Changing a nanobody against a Sphingosinicella humi copper-binding protein

The target was the copper-binding protein of Sphingosinicella humi: MRNLLALPLLLLAPAQPDWSQAQTLTVNLSNYDFDPERLQLQSGRPYRLHLVNTSSDGHNFAAPNFFRAATIAPGDRERVKKGKVEVHAGETADIRLVAPAAGEYKLHCSHFMHGPMGMKGKIVVQ

The starting nanobody, numbered sequentially along its chain, was: QVQLVESGGGLVQVGGSLRLSCVVSGSVSNIILVGWYRQAPGKRREMVADIFSDGRLDYAGSVKGRFTISRDNAKKTSYLQMNNVKPEDTGVYYCRLKSRRRYWGQGTQVTVSS

The predicted pose of the binder on its target:
């Protein structure tokens, strides 16, 4: 006697990377500067992008091609809006992600005139 | 060639004061700001204070009211007056000059002891 078990569709989230093993990359956002201005990641590895703004101005971490290509932790996706992460004056932001395919990805602050004043960087994935 | 040379670092007791200096040599056009960063052990450098070319000031919240940035344009020097220092102020202090590029000094150690 063959009874097919008609289970309801249980939508399981994909297995998450072990975020406890993610390497922390700290980037300071300051007046017209990213420090470091050149980030180096390895493709396929998990990271915690730790963004710190100790200045009295708002800044953002704008890297639309990088965030589009990266796998962002589901709990952190709401912090990435239109390819950028806003970091208010005196605050921090954390984004967990798996680094995308090897390549170079542009980084800038999209606040008015910050990019033209030299607030630019680069994300190098190897 | 542009060089930034810090001086004035050293050992200071909790609650004490210390004055850091940064002398800029060489020619730099279109200076936007001169500032001070610090790097505590095991942490990344972070902004402490900036003085903009138009005289505006910006301080990290953790030092506001205790530290004062100033400059002497004739001497091409910026200063960081550190008052009422705390253990968490321990670190290497770097002078920064921002124009189209950024320039860093070599750093000077500040150690706050009880």
């Amino acid at each position: 006697m063959r009874n097919l078990l008609a289970l309801p569709l249980l939508l399981l989230a994909p297995a998450q990377p072990d975020w406890s093993q993610a390497q922390t990359l700290t980037v300071n956002l300051s007046n017209y500067d990213f420090d470091p201005e050149r980030l180096q990641l390895q493709s396929g590895r998990p990271y915690r992008l730790h963004l710190v703004n100790t200045s009295s101005d708002g800044h953002n971490f704008a890297a639309p091609n990088f965030f589009r290509a990266a796998t962002i932790a589901p709990g952190d996706r709401e912090r990435v809006k239109k390819g950028k992460v806003e970091v208010h004056a005196g605050e921090t932001a954390d984004i967990r992600l798996v680094a995308p395919a090897a390549g170079e990805y542009k980084l800038h602050c999209s606040h008015f005139m910050h990019g033209p004043m030299g607030m630019k960087g680069k994300i190098v994935v190897q | 060639q542009v060089q930034l040379v810090e001086s004035g670092g050293g050992l200071v007791q909790v609650g004490g004061s210390l004055r850091l200096s940064c002398v800029v040599s060489g020619s730099v056009s279109n200076i936007i700001l001169v500032g001070w960063y610090r790097q505590a052990p095991g942490k990344r450098r972070e902004m402490v204070a900036d003085i903009f070319s138009d005289g505006r000031l910006d301080y990290a919240g953790s030092v506001k009211g205790r530290f004062t940035i100033s400059r002497d344009n004739a001497k091409k020097t910026s200063y960081l007056q550190m008052n009422n220092v705390k253990p968490e102020d321990t670190g290497v202090y770097y002078c920064r000059l921002k124009s189209r590029r950024r320039y860093w000094g070599q750093g000077t150690q500040v150690t706050v002891s009880s």

All structures and changes in binding described here were computed, not measured.

In round 1, I32W/S99G/R102K was predicted to favor complex formation strongly relative to the starting design. In the binder's CDR1, Trp32 lay against target Tyr32 and Met117, as isoleucine had, and added a hydrogen bond to the Met117 backbone, which an aliphatic side chain cannot make. In CDR3, Gly99 gave up a marginal contact with Met117. Binder Arg102 had formed salt bridges with target Asp33 and Asp35, whereas Lys102 paired with Asp33 and Glu37 and hydrogen-bonded to the backbones of Tyr32 and Gly118. Neighboring contacts also shifted, so no single change could be credited. This variant became the incumbent, the design on which further changes were made.

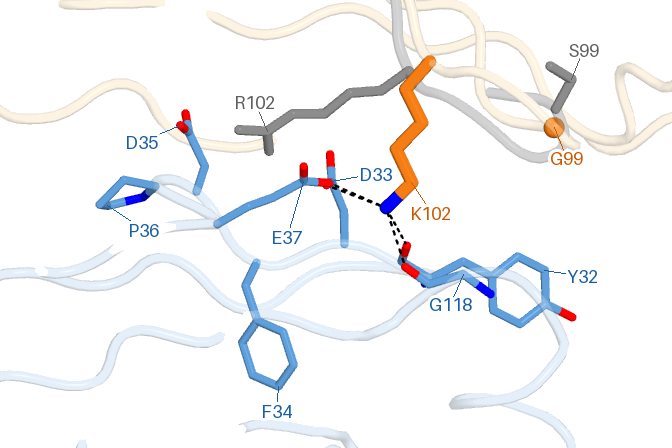
R102K and S99G near target Tyr32, Asp33, Asp35, Glu37 and Gly118, with old side chains gray, new ones orange and target residues blue. Here and below, any dashes link polar atoms that lie close in one sampled model; the text counts only contacts that most of the models share.

Applied to the incumbent in round 2, R56Y/D58Y/Y59R strongly disfavored predicted binding. In CDR2, binder Arg56 had formed a salt bridge with target Asp57, Asp58 had hydrogen-bonded to target Asn31 and Ser56, and Tyr59 had only grazed target Thr54. The variant could not be placed reliably on the target, perhaps because bulky tyrosines could not reproduce those polar contacts. The incumbent was kept.

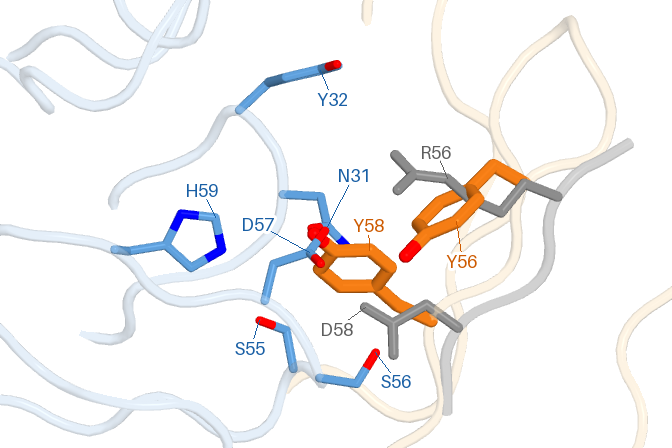
D58Y and R56Y, overlaid on the earlier pose, near target Asn31, Ser56 and Asp57.

Round 3 assessed D50S/F52Y/K98T; the binder was predicted to fall far short of the incumbent. Binder Asp50 had hydrogen-bonded to target Asn31, Phe52 had rested against Asn31 and Tyr32, and Lys98 had bonded to Ser30 and the Asn31 backbone. No dependable complex emerged, but serine and threonine may have been too short to reach the same partners.

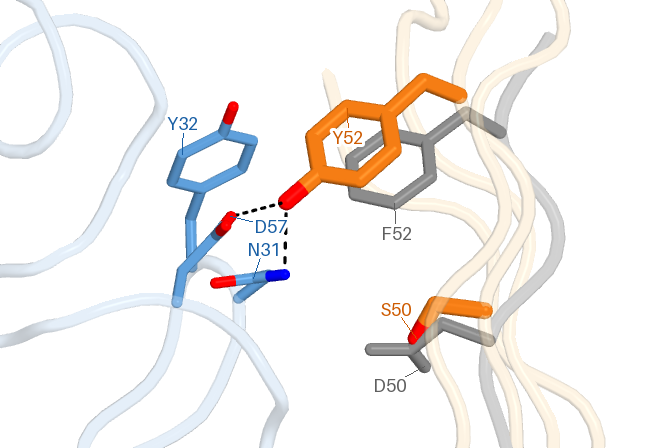
F52Y and D50S beside target Asn31, Tyr32 and Asp57.

With L33W/D58L/K98R included in round 4, the binder was expected to trail the incumbent badly. Binder Leu33 had touched target Tyr32, where tryptophan would need more room. Leucine at 58 removed a hydrogen-bonding carboxylate, while arginine at 98 kept the charge but altered its geometry. Any of these could have mattered, and the new contacts remained uncertain.

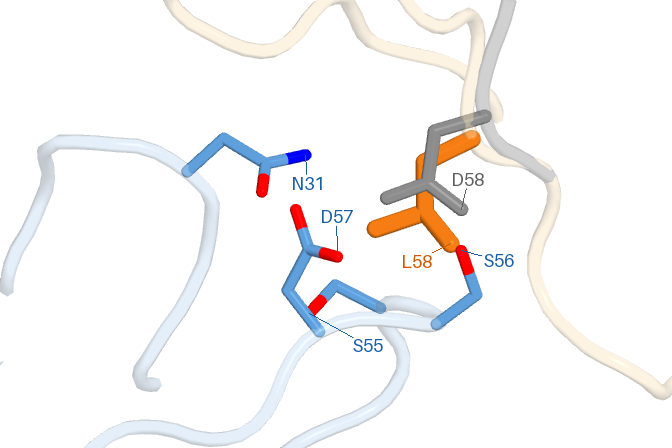
D58L, overlaid on the earlier pose, near target Asn31, Ser55 and Ser56.

Round 5 put F52S/D58S/R96Y in the binder, giving a much poorer predicted binder with no well-defined position on the target. Arg96 in CDR3 had formed salt bridges with target Asp33 and Glu37, which neutral tyrosine cannot do. The serines probably also sacrificed the ring packing at binder position 52 and some hydrogen bonding at 58.

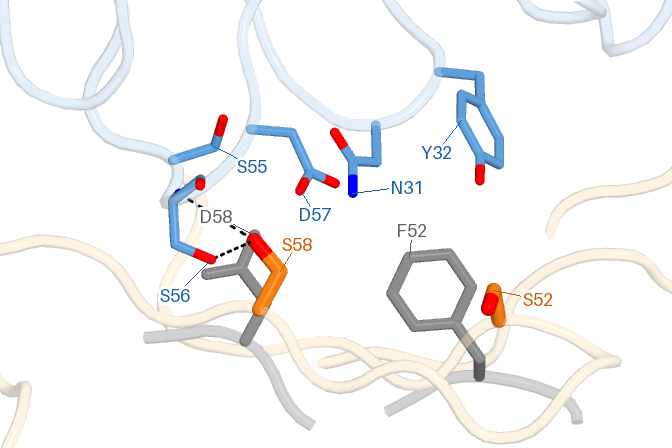
D58S and F52S with target Asn31, Tyr32 and Ser56.

Relative to the incumbent, W32G/L33D/K102F in round 6 seemed to disfavor the modelled complex strongly, leaving its geometry unresolved. Binder Trp32 and Leu33 had both covered target Tyr32, a surface poorly served by glycine or a carboxylate. Phenylalanine at 102 also removed the positive charge facing target Asp33 and Glu37, so packing and charge pairing plausibly suffered together.

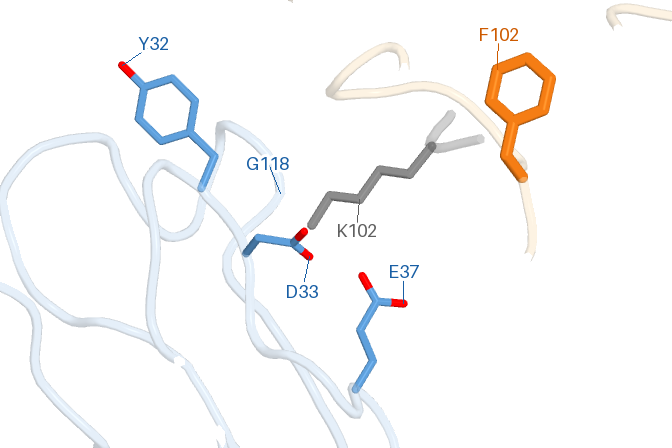
K102F, overlaid on the earlier pose, among target Tyr32, Asp33, Glu37 and Gly118.

Applied in round 7, F52V/R96L/K98N heavily disfavored computed binding. Binder Arg96 and Lys98 had both met target Asp33, and their replacements were shorter and uncharged. Valine at 52 offered target Asn31 and Tyr32 less surface than phenylalanine. These losses were likely causes, although there was no trustworthy structure to confirm them.

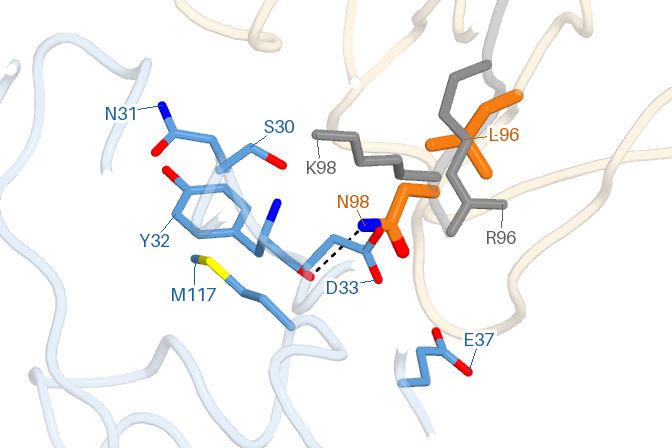
K98N and R96L near target Ser30, Asn31, Asp33 and Glu37.

Round 8 assessed D50E/F52L/R56L; the binder greatly underperformed the incumbent in the prediction and found no clear binding mode. Glutamate preserved the charge at binder position 50, but its extra length may have spoiled the hydrogen bond to target Asn31. The leucines also removed the aromatic ring beside target Tyr32 and the charge paired with target Asp57.

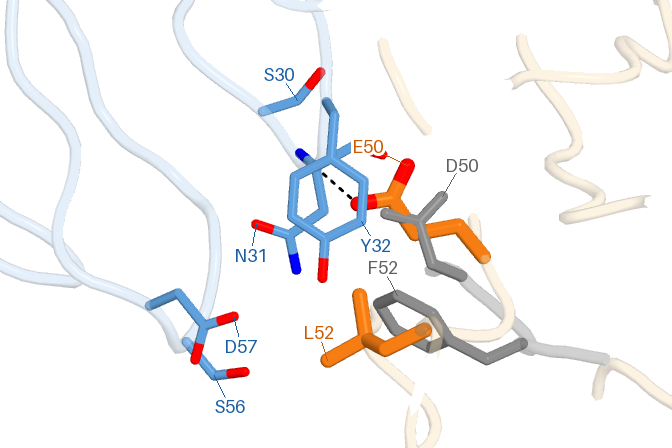
F52L and D50E beside target Asn31, Tyr32 and Asp57.

With F52W/Y59V/R101S included in round 9, the binder was expected to outbind the incumbent. Binder Trp52 retained phenylalanine's contacts with target Asn31 and Tyr32, using a broader ring, while Val59 and Ser101 made no persistent contact. Elsewhere, binder Leu33 reached target Asn31, Arg96 settled against Asp33, and Arg100 bonded to the Pro116 backbone. Binder Asp58 no longer lay close to the like charge of target Asp57, though the hydrogen bonds from binder Trp32 to Met117 and Lys102 to Tyr32 were lost. The larger ring was a plausible source of the gain, but was not tested alone. All three changes were carried into the new incumbent.

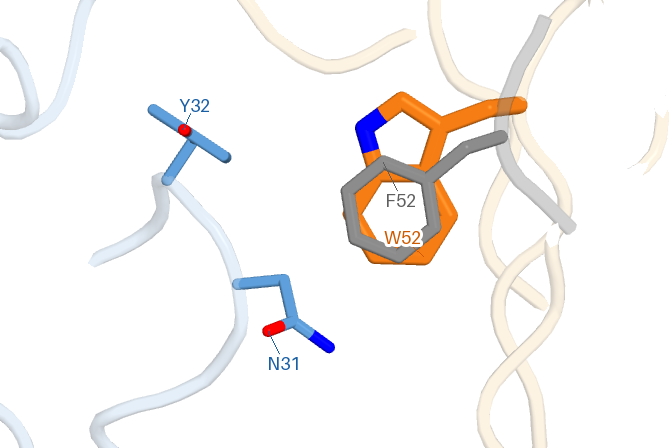
F52W beside target Asn31 and Tyr32.

Round 10 introduced D50N/G99R/K102I, yielding a far poorer predicted binder than this incumbent, with uncertain placement. Binder Lys102 had paired with target Glu37 and bonded to the Gly118 backbone, roles that isoleucine's side chain cannot fill. Gly99 had skimmed target Tyr32, Met117 and Gly118, so arginine may have crowded that space. Asparagine also removed the charge facing target Asn31.

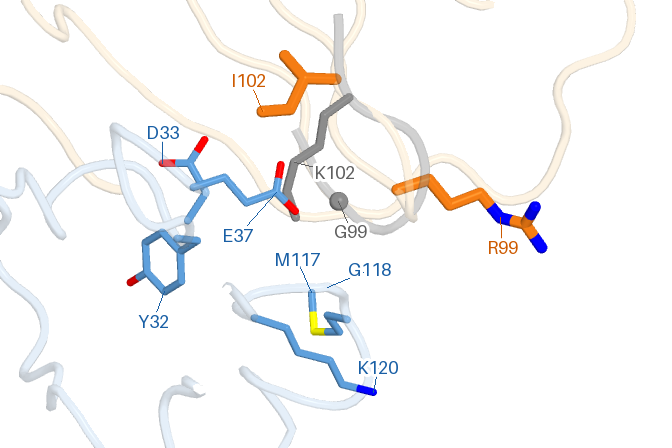
K102I and G99R near target Tyr32, Glu37, Met117 and Gly118.

Relative to the incumbent, W32I/K98L/G99S in round 11 was predicted to disfavor complex formation severely, and no convincing arrangement emerged. Binder Ile32 and Ser99 had both been accommodated in the starting complex, so suspicion fell on K98L. Leucine lacks the amino group with which lysine could bond to target Ser30 and the Asn31 backbone.

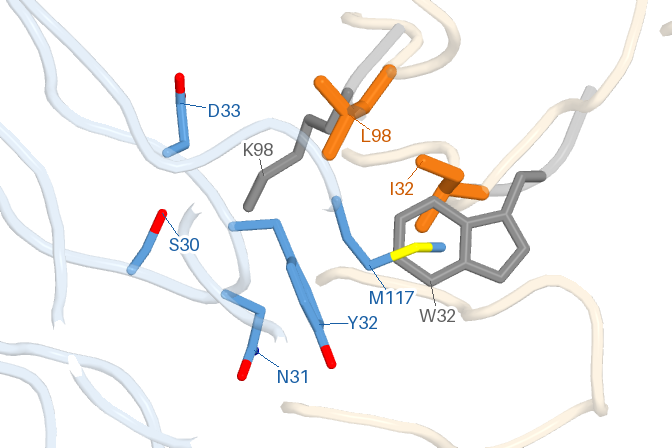
K98L and W32I, overlaid on the earlier pose, with target Ser30, Asn31, Tyr32 and Met117.

Applied in round 12, D58L/R96Y/R100W sharply disfavored predicted binding. Three charged binder residues were replaced: Asp58 at target Asn31 and Ser56, Arg96 at target Asp33 and Glu37, and Arg100 at target Pro116 and Met117. The new contacts could not be established, but more hydrophobic side chains presumably made poor substitutes at these largely polar sites.

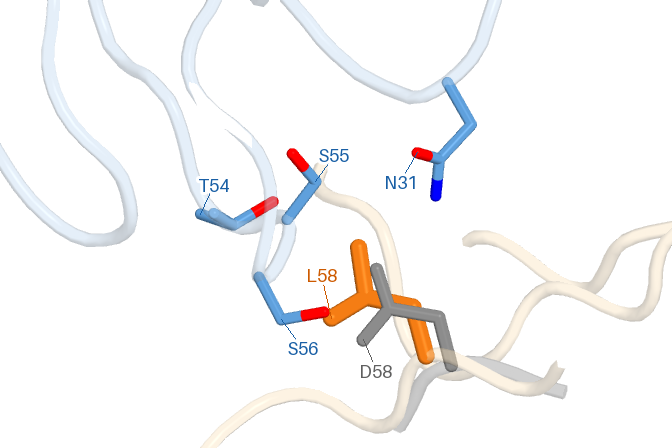
D58L, overlaid on the earlier pose, beside target Asn31, Thr54, Ser55 and Ser56.

Round 13 assessed D50S/D58H/K102Q; the modelled binder fell far behind the incumbent and lacked a settled orientation. Both binder aspartates that had hydrogen-bonded to target Asn31 were gone, as was the charge that Lys102 had offered target Glu37. Every replacement was polar, suggesting that polarity alone was insufficient without suitable reach or charge.

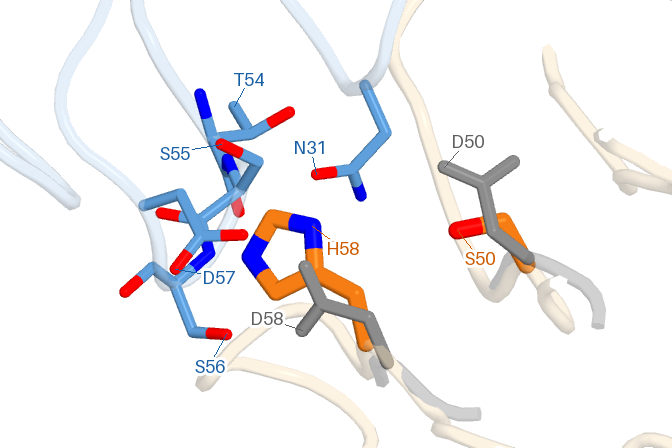
D58H and D50S, overlaid on the earlier pose, near target Asn31, Ser55 and Ser56.

With W32I/V59Y/K98L included in round 14, the binder was expected to underperform the incumbent by a wide margin. Ile32 and Tyr59 restored binder residues from the starting complex, yet no reliable fit was found. This again pointed to the loss of Lys98's bonds to target Ser30 and Asn31, although W32I had accompanied K98L both times.

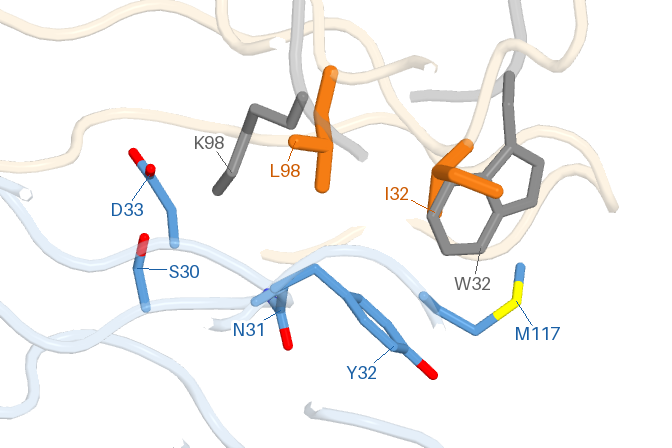
K98L and W32I, overlaid on the earlier pose, near target Ser30, Tyr32, Asp33 and Met117.

Round 15 brought D50Y/D58I/K102R, producing a much weaker predicted binder whose interface could not be defined. Arginine at binder position 102 kept the positive charge and had formed salt bridges in the starting design. The likelier cause was therefore the replacement of both aspartates around target Asn31 with bulkier, more hydrophobic residues.

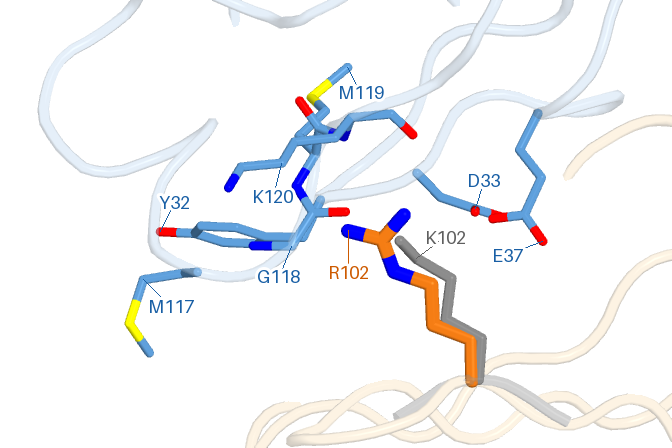
K102R, overlaid on the earlier pose, among target Tyr32, Asp33, Glu37 and Gly118.

Relative to the incumbent, W32I/V34M/R100P in round 16 seemed to disfavor the computed complex, though less severely than the preceding changes. Binder Ile32 touched target Met117 but no longer Tyr32, and binder Trp52 also lost Tyr32. Pro100 kept its contact with Met117 without arginine's hydrogen bond to Pro116, while Met34, like valine, made no lasting target contact. Binder Lys102 regained bonds to target Tyr32 and Asp33, apparently without compensating. That a complex persisted with Ile32 strengthened the case against K98L in rounds 11 and 14.

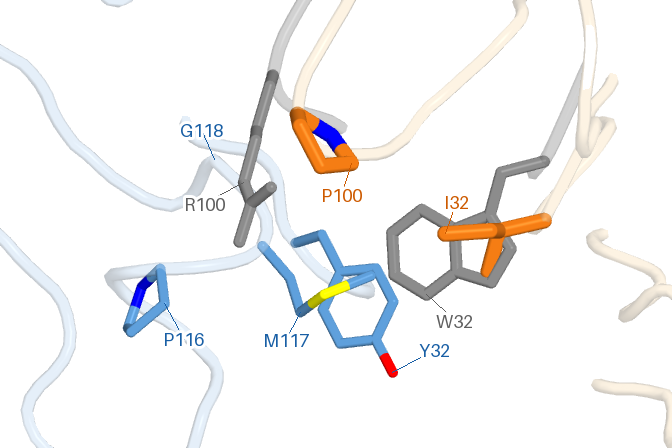
R100P and W32I with target Tyr32, Pro116, Met117 and Gly118.

Applied in round 17, D50L/D58G/G99D strongly disfavored modelled binding and left the docking uncertain. Neither leucine nor glycine could supply the side-chain hydrogen bonds that the binder's aspartates had made to target Asn31. Aspartate at 99 may also have been awkward where glycine had just brushed target Tyr32 and Met117.

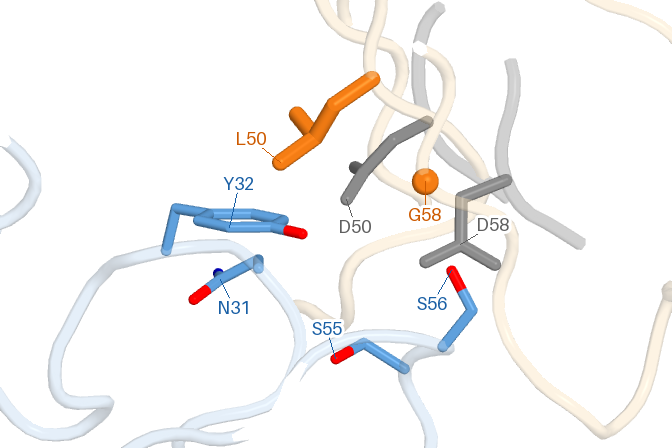
D58G and D50L near target Asn31, Tyr32, Ser55 and Ser56.

Round 18 assessed L33Y/D50S/R100I; the binder was predicted to perform far below the incumbent, with no credible bound structure. Binder Leu33 had fitted against target Asn31 and Tyr32, where tyrosine may have been too large. Ser50 might not have reached Asn31, and Ile100 could not reproduce arginine's side-chain hydrogen bonding near target Pro116.

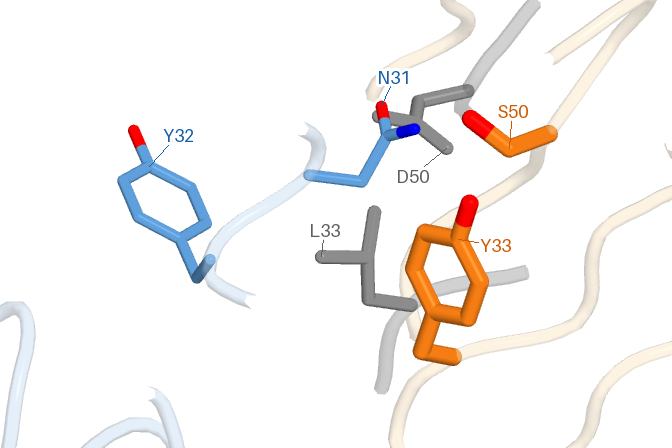
L33Y and D50S beside target Asn31 and Tyr32.

Round 19 placed R96F/G99H/R100V in the binder, making it a far poorer predicted partner than the incumbent. Phenylalanine could not replace Arg96's salt bridges to target Asp33 and Glu37, histidine added bulk near target Met117, and valine removed the arginine that had bonded to target Pro116. Without a secure model of the complex, these effects remained conjecture.

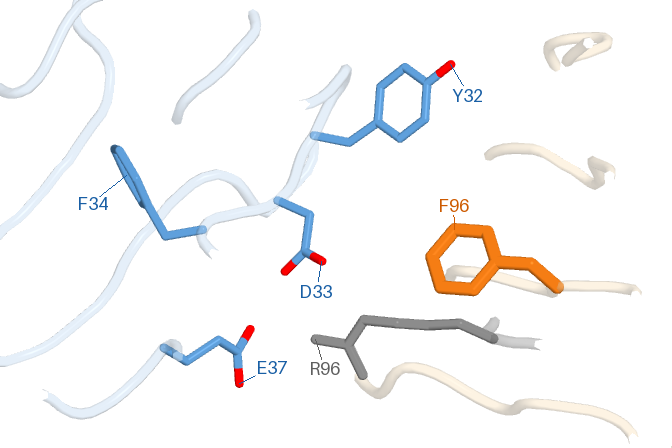
R96F near target Tyr32, Asp33, Phe34 and Glu37.

The best design was the incumbent from round 9, which carried I32W/F52W/Y59V/S99G/R101S/R102K. It was predicted to bind far better than the start, with moderate confidence in its interface.

Its sequence was: QVQLVESGGGLVQVGGSLRLSCVVSGSVSNIWLVGWYRQAPGKRREMVADIWSDGRLDVAGSVKGRFTISRDNAKKTSYLQMNNVKPEDTGVYYCRLKGRSKYWGQGTQVTVSS

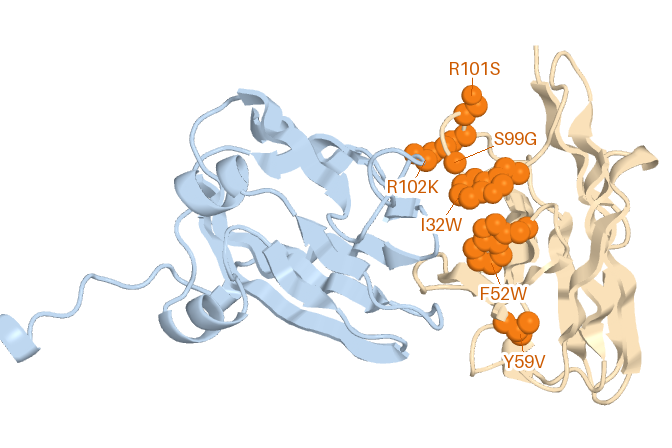
The whole final complex, with the target pale blue, the binder pale orange and side chains that differ from the start as orange spheres.

Overall, the predictions favored a binder that matched three neighboring parts of the target. Around target Tyr32 and Met117, they favored broad nonpolar surfaces, supplied by binder Trp32 and Trp52 with Leu33 alongside and a small Gly99 nearby. At target Asn31 and Ser56, they favored short hydrogen-bond acceptors, binder Asp50 and Asp58. Around acidic target Asp33 and Glu37, they favored long, positive side chains: binder Arg96 and Lys102 for salt bridges, and Lys98 for hydrogen bonds to Ser30 and Asn31. Binder Arg100 added a bond to the target's Pro116 backbone. The binder's framework residues Tyr37, Arg44, Arg45, Met47 and Trp104 completed the interface but were never varied.

The changes to avoid, on these predictions, were replacing the CDR2 aspartates, removing positive charge from binder positions 96, 98, 100 or 102, and shrinking the aromatic cover over target Tyr32. Because changes always came in groups, each preference remained an inference about its position.